A phenylalanine on a β-strand of the target, a DUF4286 domain-containing protein from unclassified Flavobacteriaceae, was the landmark of the site, with several side chains of a nanobody (VHH) gathered around it. Structures and outcomes alike were computed rather than measured, each verdict on binding resting on the score of a predicted interface.

Target sequence: MILYNITCNVEAAAEKNWLEWVDPQLQEWSKSENLKSTTLLQLKSNSPSDEVIYALQFHIADPDILQKFLTKEEPLIKEEINKKFGESVLHFSSQLQILKEYQ

Starting nanobody, numbered sequentially rather than by an antibody scheme: QVQLQESGGGLVQPGGSLRLSCAASGFALKSYVTSWVRQAPGKGLEVVSDIAPLFGNTWYADSVRGRFTISRDNAKNTLYLQMNSLKPEDTAVYYCAKRRHSGGRLTIDYRGPGTQVTVSS

The two are predicted to dock like this:
């Protein structure tokens, strides 16, 4: 299982519009046959800030499916974020291998 | 209160290596873009490297790409810069900085007093 993570650094002034946009967008992206699930996370902070941190997490079954996602879907996801928010949302991508889940 | 304290600077020969450290308090390094920035004699500030919140994606200025490595120890709340293949042009005061994303750009919110790196024969 691969976790493809997009960390989004969102200006506080853009946060309301970001949440209104990203929630239905993730619901639509989650319909992809290349994804097992999607998760929207917010990093909790105790400090006032001009920015808020979100994570868009895409669960992908294996490396072959990851390659299809990276080639066909991920560029479109990043393009839509850039088109809607420009520099108000900075984004950083990470690929994580899930080695084990403990119960 | 936010505090940043750099260490590990010194005199080194060209081609040598140094590892800079920055102890941070008053904020969690994993929650902000943090950076190494430098000021060479008679020059302005140059952002050398950034590390992103959460999973620590990195960015490097072209002048240091492939030679410098930024990293972070979240448990110690400490930022590092491994500097290899040092050149005389790398001579500068190096600062650790907490960045702020505002107005569509990253600015410096806080920085430490800096540590001197001198690369000379």
């Amino acid at each position: 299982m691969i976790l493809y993570n997009i960390t989004c650094n969102v200006e506080a002034a853009a946060e309301k519009n970001w949440l209104e946009w990203v929630d239905p967008q993730l619901q639509e992206w989650s319909k992809s046959e290349n994804l097992k699930s999607t998760t929207l996370l917010q990093l909790k902070s105790n400090s006032p800030s001009d920015e808020v941190i979100y994570a868009l997490q895409f669960h992908i079954a294996d490396p072959d499916i990851l390659q299809k996602f990276l080639t066909k879907e991920e560029p479109l996801i990043k393009e839509e974020i850039n088109k809607k928010f420009g520099e108000s949302v900075l984004h950083f991508s990470s690929q994580l291998q899930i080695l084990k889940e403990y119960q | 209160q936010v505090q940043l304290q750099e260490s590990g600077g010194g005199l080194v020969q060209p081609g040598g290596s140094l590892r800079l450290s920055c102890a941070a308090s008053g904020f969690a390094l994993k929650s902000y873009v943090t950076s190494w920035v430098r000021q060479a004699p008679g020059k302005g500030l140059e952002v050398v490297s950034d590390i992103a919140p959460l999973f620590g994606n990195t960015w490097y200025a072209d002048s240091v790409r492939g030679r410098f490595t930024i990293s972070r120890d979240n448990a110690k709340n400490t930022l590092y810069l491994q500097m290899n293949s040092l050149k005389p042009e790398d001579t500068a005061v190096y600062y650790c900085a907490k960045r702020r994303h505002s107005g569509g750009r990253l600015t410096i919110d806080y920085r430490g007093p800096g540590t001197q790196v001198t690369v000379s024969s």

That phenylalanine, target F92, met V33 of the nanobody's CDR1 and A52, P53 and N57 of its CDR2. Binder L54 and F55 extended across the target's strands, while CDR3 reached an acidic region containing target E11, D50, E51 and E87. Each variant was compared with the reference, the best design up to that point.

The paired mutations P53Q and G104R gave a poorer predicted binder. In CDR2, P53 had rested against target I53 and F92, and in CDR3 the G104 backbone had hydrogen-bonded to target E11. The variant could not be placed reliably. A polar amide may have suited the hydrophobic patch badly, or arginine may have restricted the loop, but the effects were not separated.

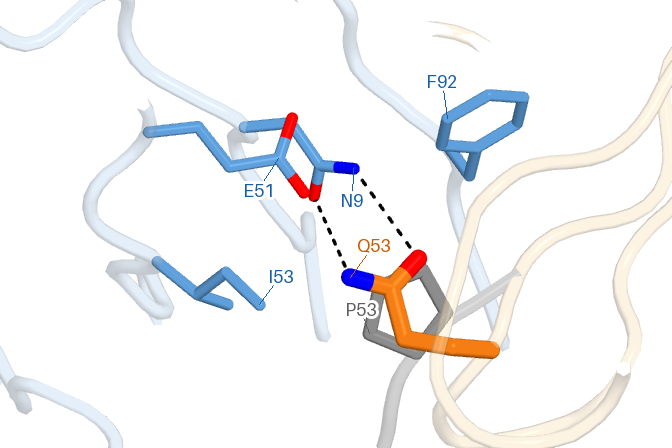
P53Q, with the old side chain in gray, the new one in orange, and target N9, E51, I53 and F92 in blue. Dashes in these pictures mark polar contacts in a single prediction; the discussion ignores those that don't recur across predictions.

H101L, in CDR3, ranked worse. The histidine had lain among target N9, E11, E51 and S88 to L90, hydrogen-bonding to the backbones of N9 and E87. Leucine's contacts were uncertain, but it offered neither a flat ring nor polar side-chain atoms, and either loss could have mattered.

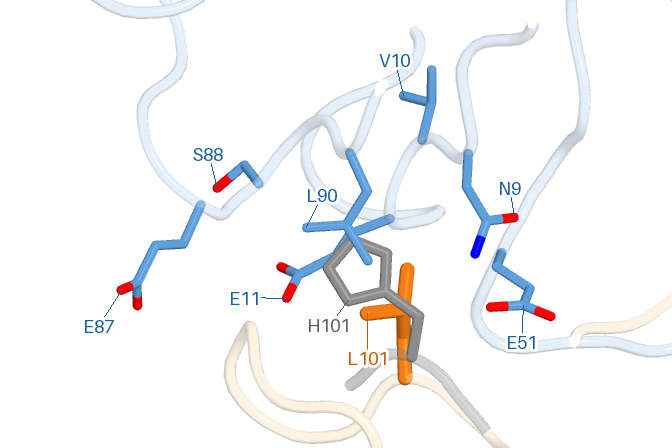
H101L laid onto the reference pose, with target N9, E11, E51, E87 and L90.

With F55L, in CDR2, predicted binding was essentially unchanged. Phenylalanine had touched target N5, S94 and L96, whereas leucine reached only N5. A smaller hydrophobic group apparently sufficed, although the reference kept F55.

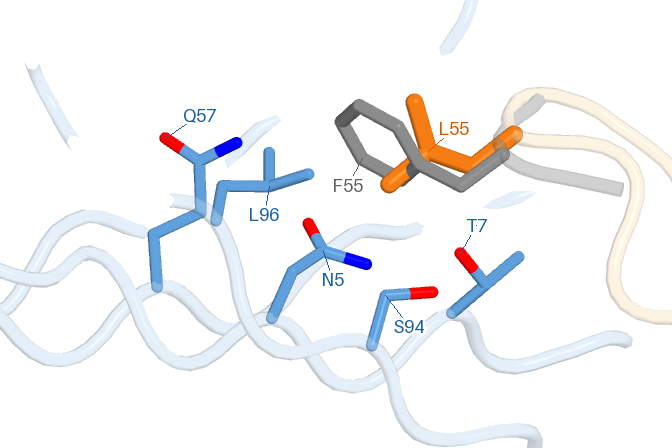
F55L beside target N5, T7, Q57, S94 and L96.

The CDR3 charge reversal R99E was inferior by the score. Arginine had only grazed target E51, and the variant had no dependable pose. Because charges act beyond contact distance, repulsion from the target's acidic region was a plausible cause.

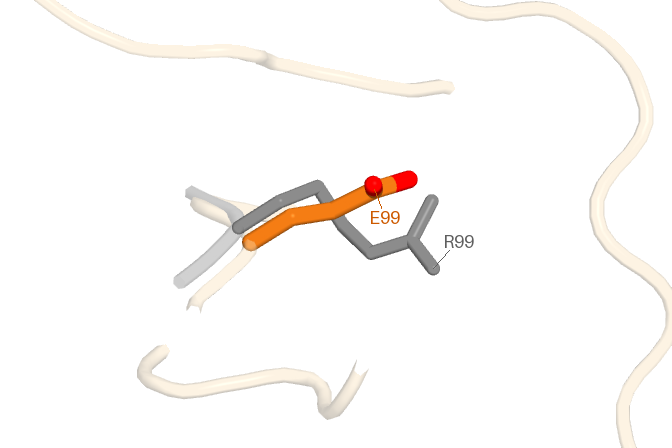
R99E laid onto the reference pose, with no target residue near enough to be drawn.

R100T, at the next position, was expected to reduce affinity. The arginine had lain against target loop residue D50 and formed a salt bridge with it. The new arrangement was uncertain, but a short, neutral threonine could not have supplied that charge pairing.

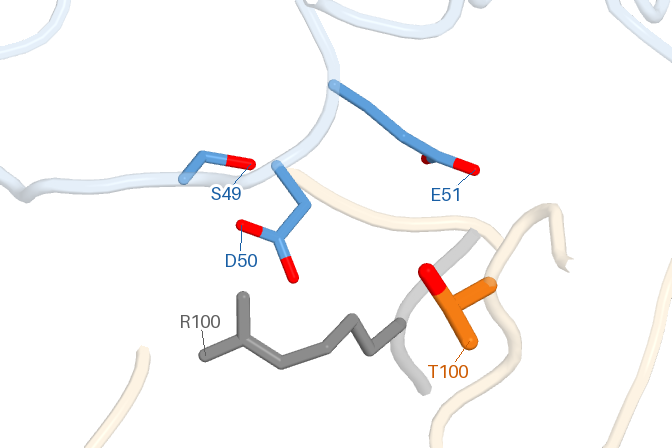
R100T with target S49, D50 and E51.

N57W, in CDR2, lowered predicted binding. Asparagine had leaned on target F92 while hydrogen-bonding to S94 and the backbone of S93. No trustworthy pose emerged for tryptophan, whose bulk probably fitted poorly where a small amide had approached the strand so closely.

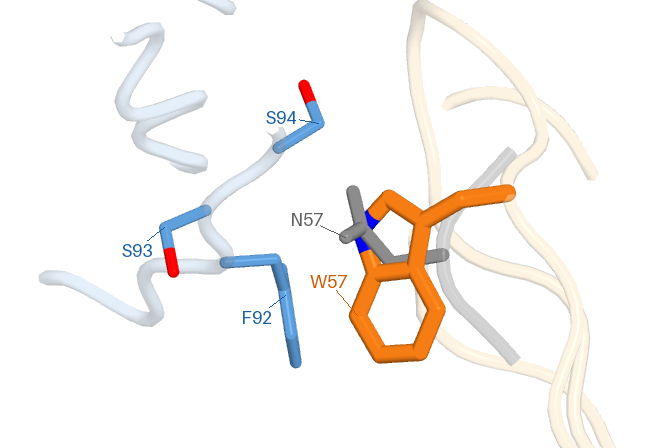
N57W alongside target F92, S93 and S94.

K30V, in CDR1, ranked far better and became the reference. Lysine and valine alike only brushed target L43, so the contacts did not explain the gain. A β-branched residue may have favored a suitable loop conformation.

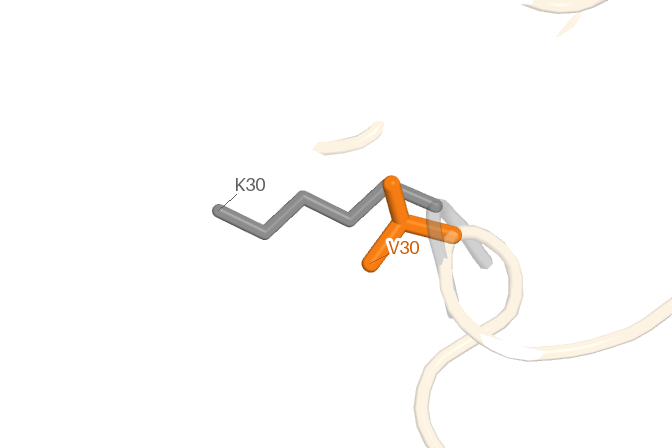
K30V, with no target residue within drawing distance.

Together, F55H and N57Q made a far poorer predicted binder. Histidine kept contact with target N5 and L96 and hydrogen-bonded to N5 and S94. Glutamine retained asparagine's contact with target F92 and bond to the S93 backbone, adding bonds to the F92 backbone and S94. These richer contacts did not account for the result. Polar groups must shed water to pair, and that cost may have gone unrepaid, but neither mutation could be blamed alone.

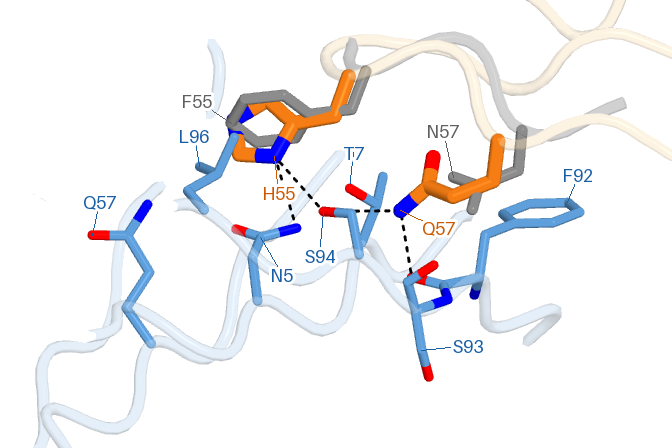
F55H and N57Q with target N5, F92, S93, S94 and L96.

The CDR2 mutation A52R was far inferior by the score. Alanine's methyl group had sat directly against target F92. The variant's placement was unreliable, but a long, charged side chain probably found no room against that ring.

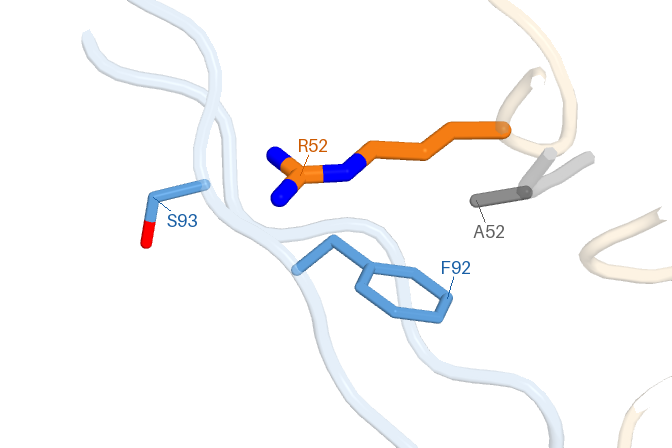
A52R next to target F92 and S93.

H101N was expected to reduce affinity. Asparagine preserved the backbone hydrogen bond to target E51 and the contact with L90, but lost histidine's bonds to N9, E11 and E87 and most of its packing. Elsewhere, binder Y32 gained a bond to target S49, and G104 lost its bond to target E11. The small amide seemed to cover too little of this surface.

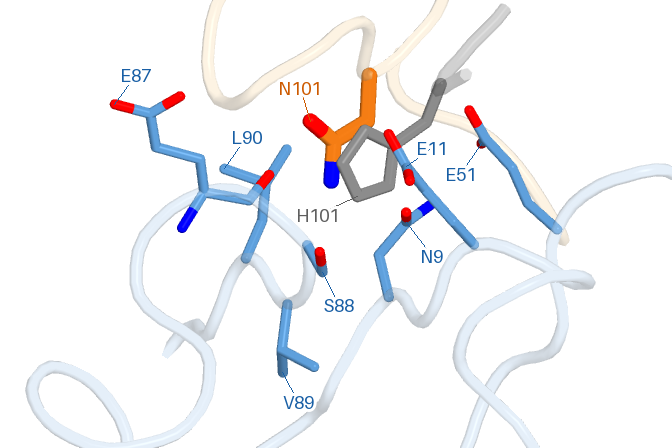
H101N among target N9, E11, E51 and E87 to L90.

With H101F, predicted binding was greatly improved, and the mutation joined V30 in the reference. Phenylalanine gave up histidine's side-chain hydrogen bonds, kept the backbone bond to target E51, and lay along target E87, S88, V89 and L90. Binder Y32 gained a bond to target S49, and V33 and P53 gained contact with target F92, while G103 and G104 lost their bonds to target E11. The same gains had accompanied H101N, so they were unlikely to be the whole explanation. Since leucine had also fared worse than histidine, a flat aromatic face seemed to matter more than hydrophobicity alone.

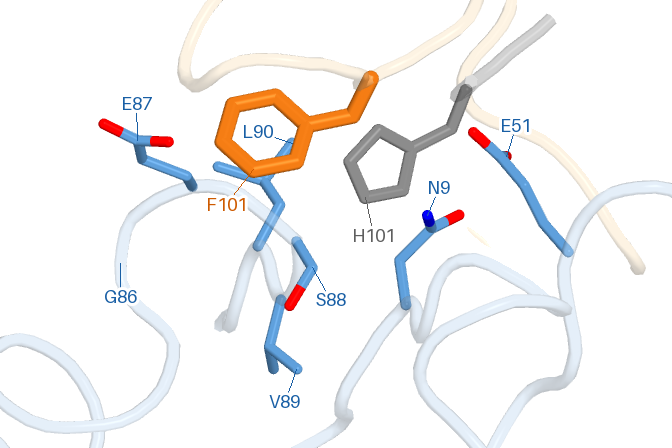
H101F among target N9, E51 and G86 to L90.

L54R, in CDR2, ranked far worse. Leucine had nestled against T7 and I53 on the target's strands. Arginine could not be positioned with confidence, and burying its charge on this largely nonpolar patch was probably costly.

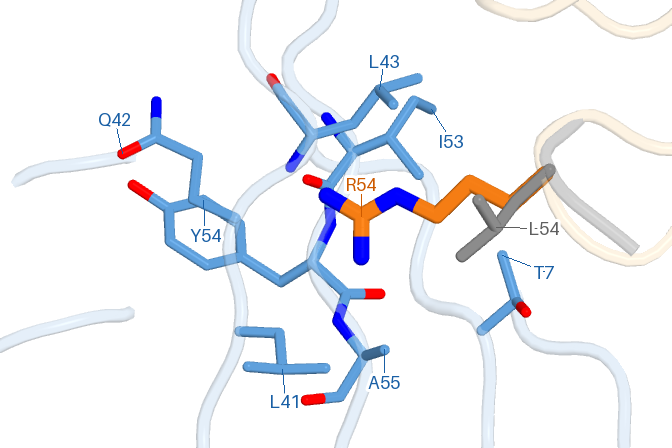
L54R laid onto the reference pose, with target T7, L43, I53 and A55.

F55D sharply reduced predicted binding. In the reference, the ring had covered target N5 and L96, whereas the variant yielded no reliable pose. Given the earlier tolerance of leucine, the likely problem was the exchange of a hydrophobic group for a short, strongly hydrated carboxylate.

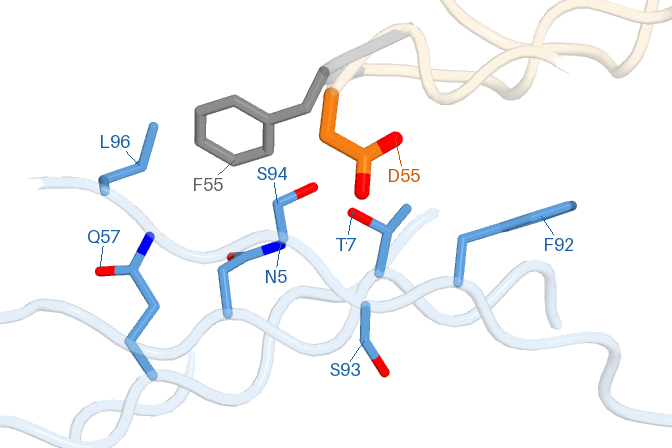
F55D laid onto the reference pose, with target N5, T7, S94 and L96.

The combination of Y32L and F101Y was far inferior by the score. In CDR1, Y32 had hydrogen-bonded to target S49 and touched E51, while F101 had lined target E87 to L90. The new contacts were uncertain. Leucine could not make the side-chain bond, and tyrosine's hydroxyl may have been crowded at position 101, so either mutation or both could have been responsible.

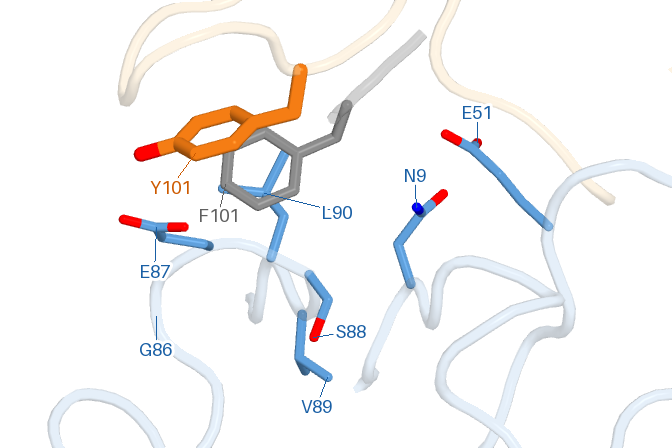
F101Y laid onto the reference pose, with target N9, E51 and G86 to L90.

F55E produced a far poorer predicted binder. It removed the ring that had rested on target N5 and L96 and left the complex poorly defined. Glutamate reaches farther than aspartate, so their shared outcome pointed to charge rather than length.

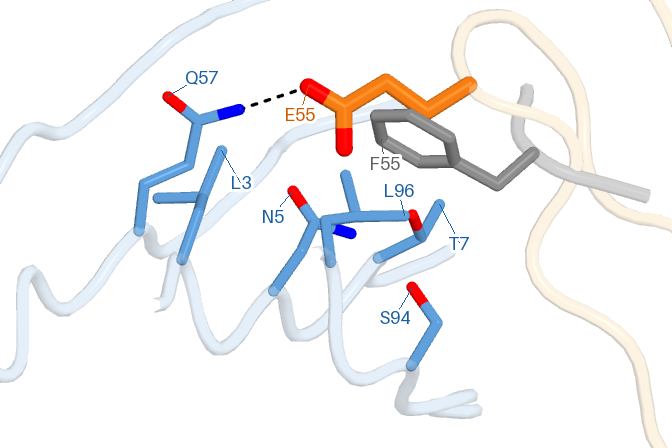
F55E near target L3, N5, T7, S94 and L96.

The CDR1 pair V30I and Y32H was expected to enhance affinity, and both were carried forward. Isoleucine, like valine, scarcely reached target L43, and histidine reproduced tyrosine's hydrogen bond to target S49 and contact with E51. The contacts therefore offered no explanation, and the credit could not be divided.

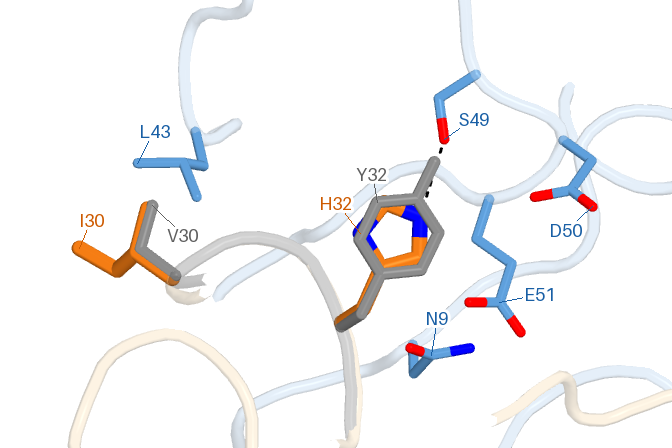
V30I and Y32H with target N9, L43, S49, D50 and E51.

This last variant was the best of the series. It ranked far better than the start, from which it differed by K30I, Y32H and H101F, and its interface was predicted with confidence.

Final nanobody: QVQLQESGGGLVQPGGSLRLSCAASGFALISHVTSWVRQAPGKGLEVVSDIAPLFGNTWYADSVRGRFTISRDNAKNTLYLQMNSLKPEDTAVYYCAKRRFSGGRLTIDYRGPGTQVTVSS

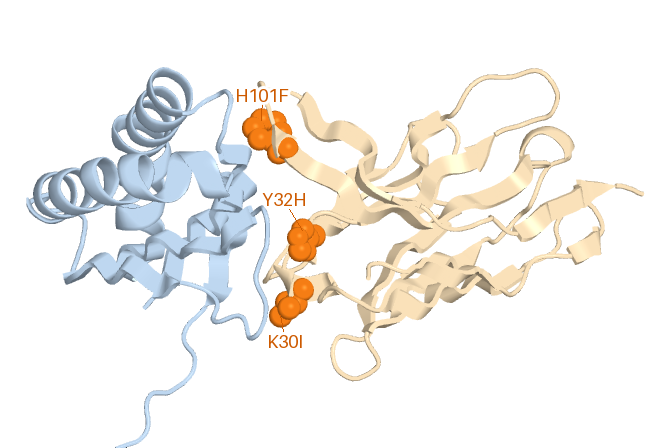
The final complex, with the target in pale blue, the binder in pale orange, and side chains that differ from the start as orange spheres.

On the target's strands, the predictions favored a close, mostly nonpolar fit. Compact binder residues V33, A52 and P53 surrounded target F92, L54 covered target T7 and I53, and the small amide of N57 bonded to target S93 and S94. Binder position 55 accepted a hydrophobic phenylalanine or leucine. Acids there, arginine at 52 or 54, and tryptophan at 57 were disfavored, and extra hydrogen bonds did not guarantee a better rank.

In CDR3, the predictions favored phenylalanine at 101, spread along target G86 to L90, over histidine, and histidine over leucine or asparagine. They also favored keeping positive charge at 99 and 100, with R100 forming salt bridges to target E11 and D50 in the final model. In CDR1, they preferred a β-branched hydrophobic residue to lysine at 30, despite its slight contact, alongside a ring at 32 able to hydrogen-bond to target S49.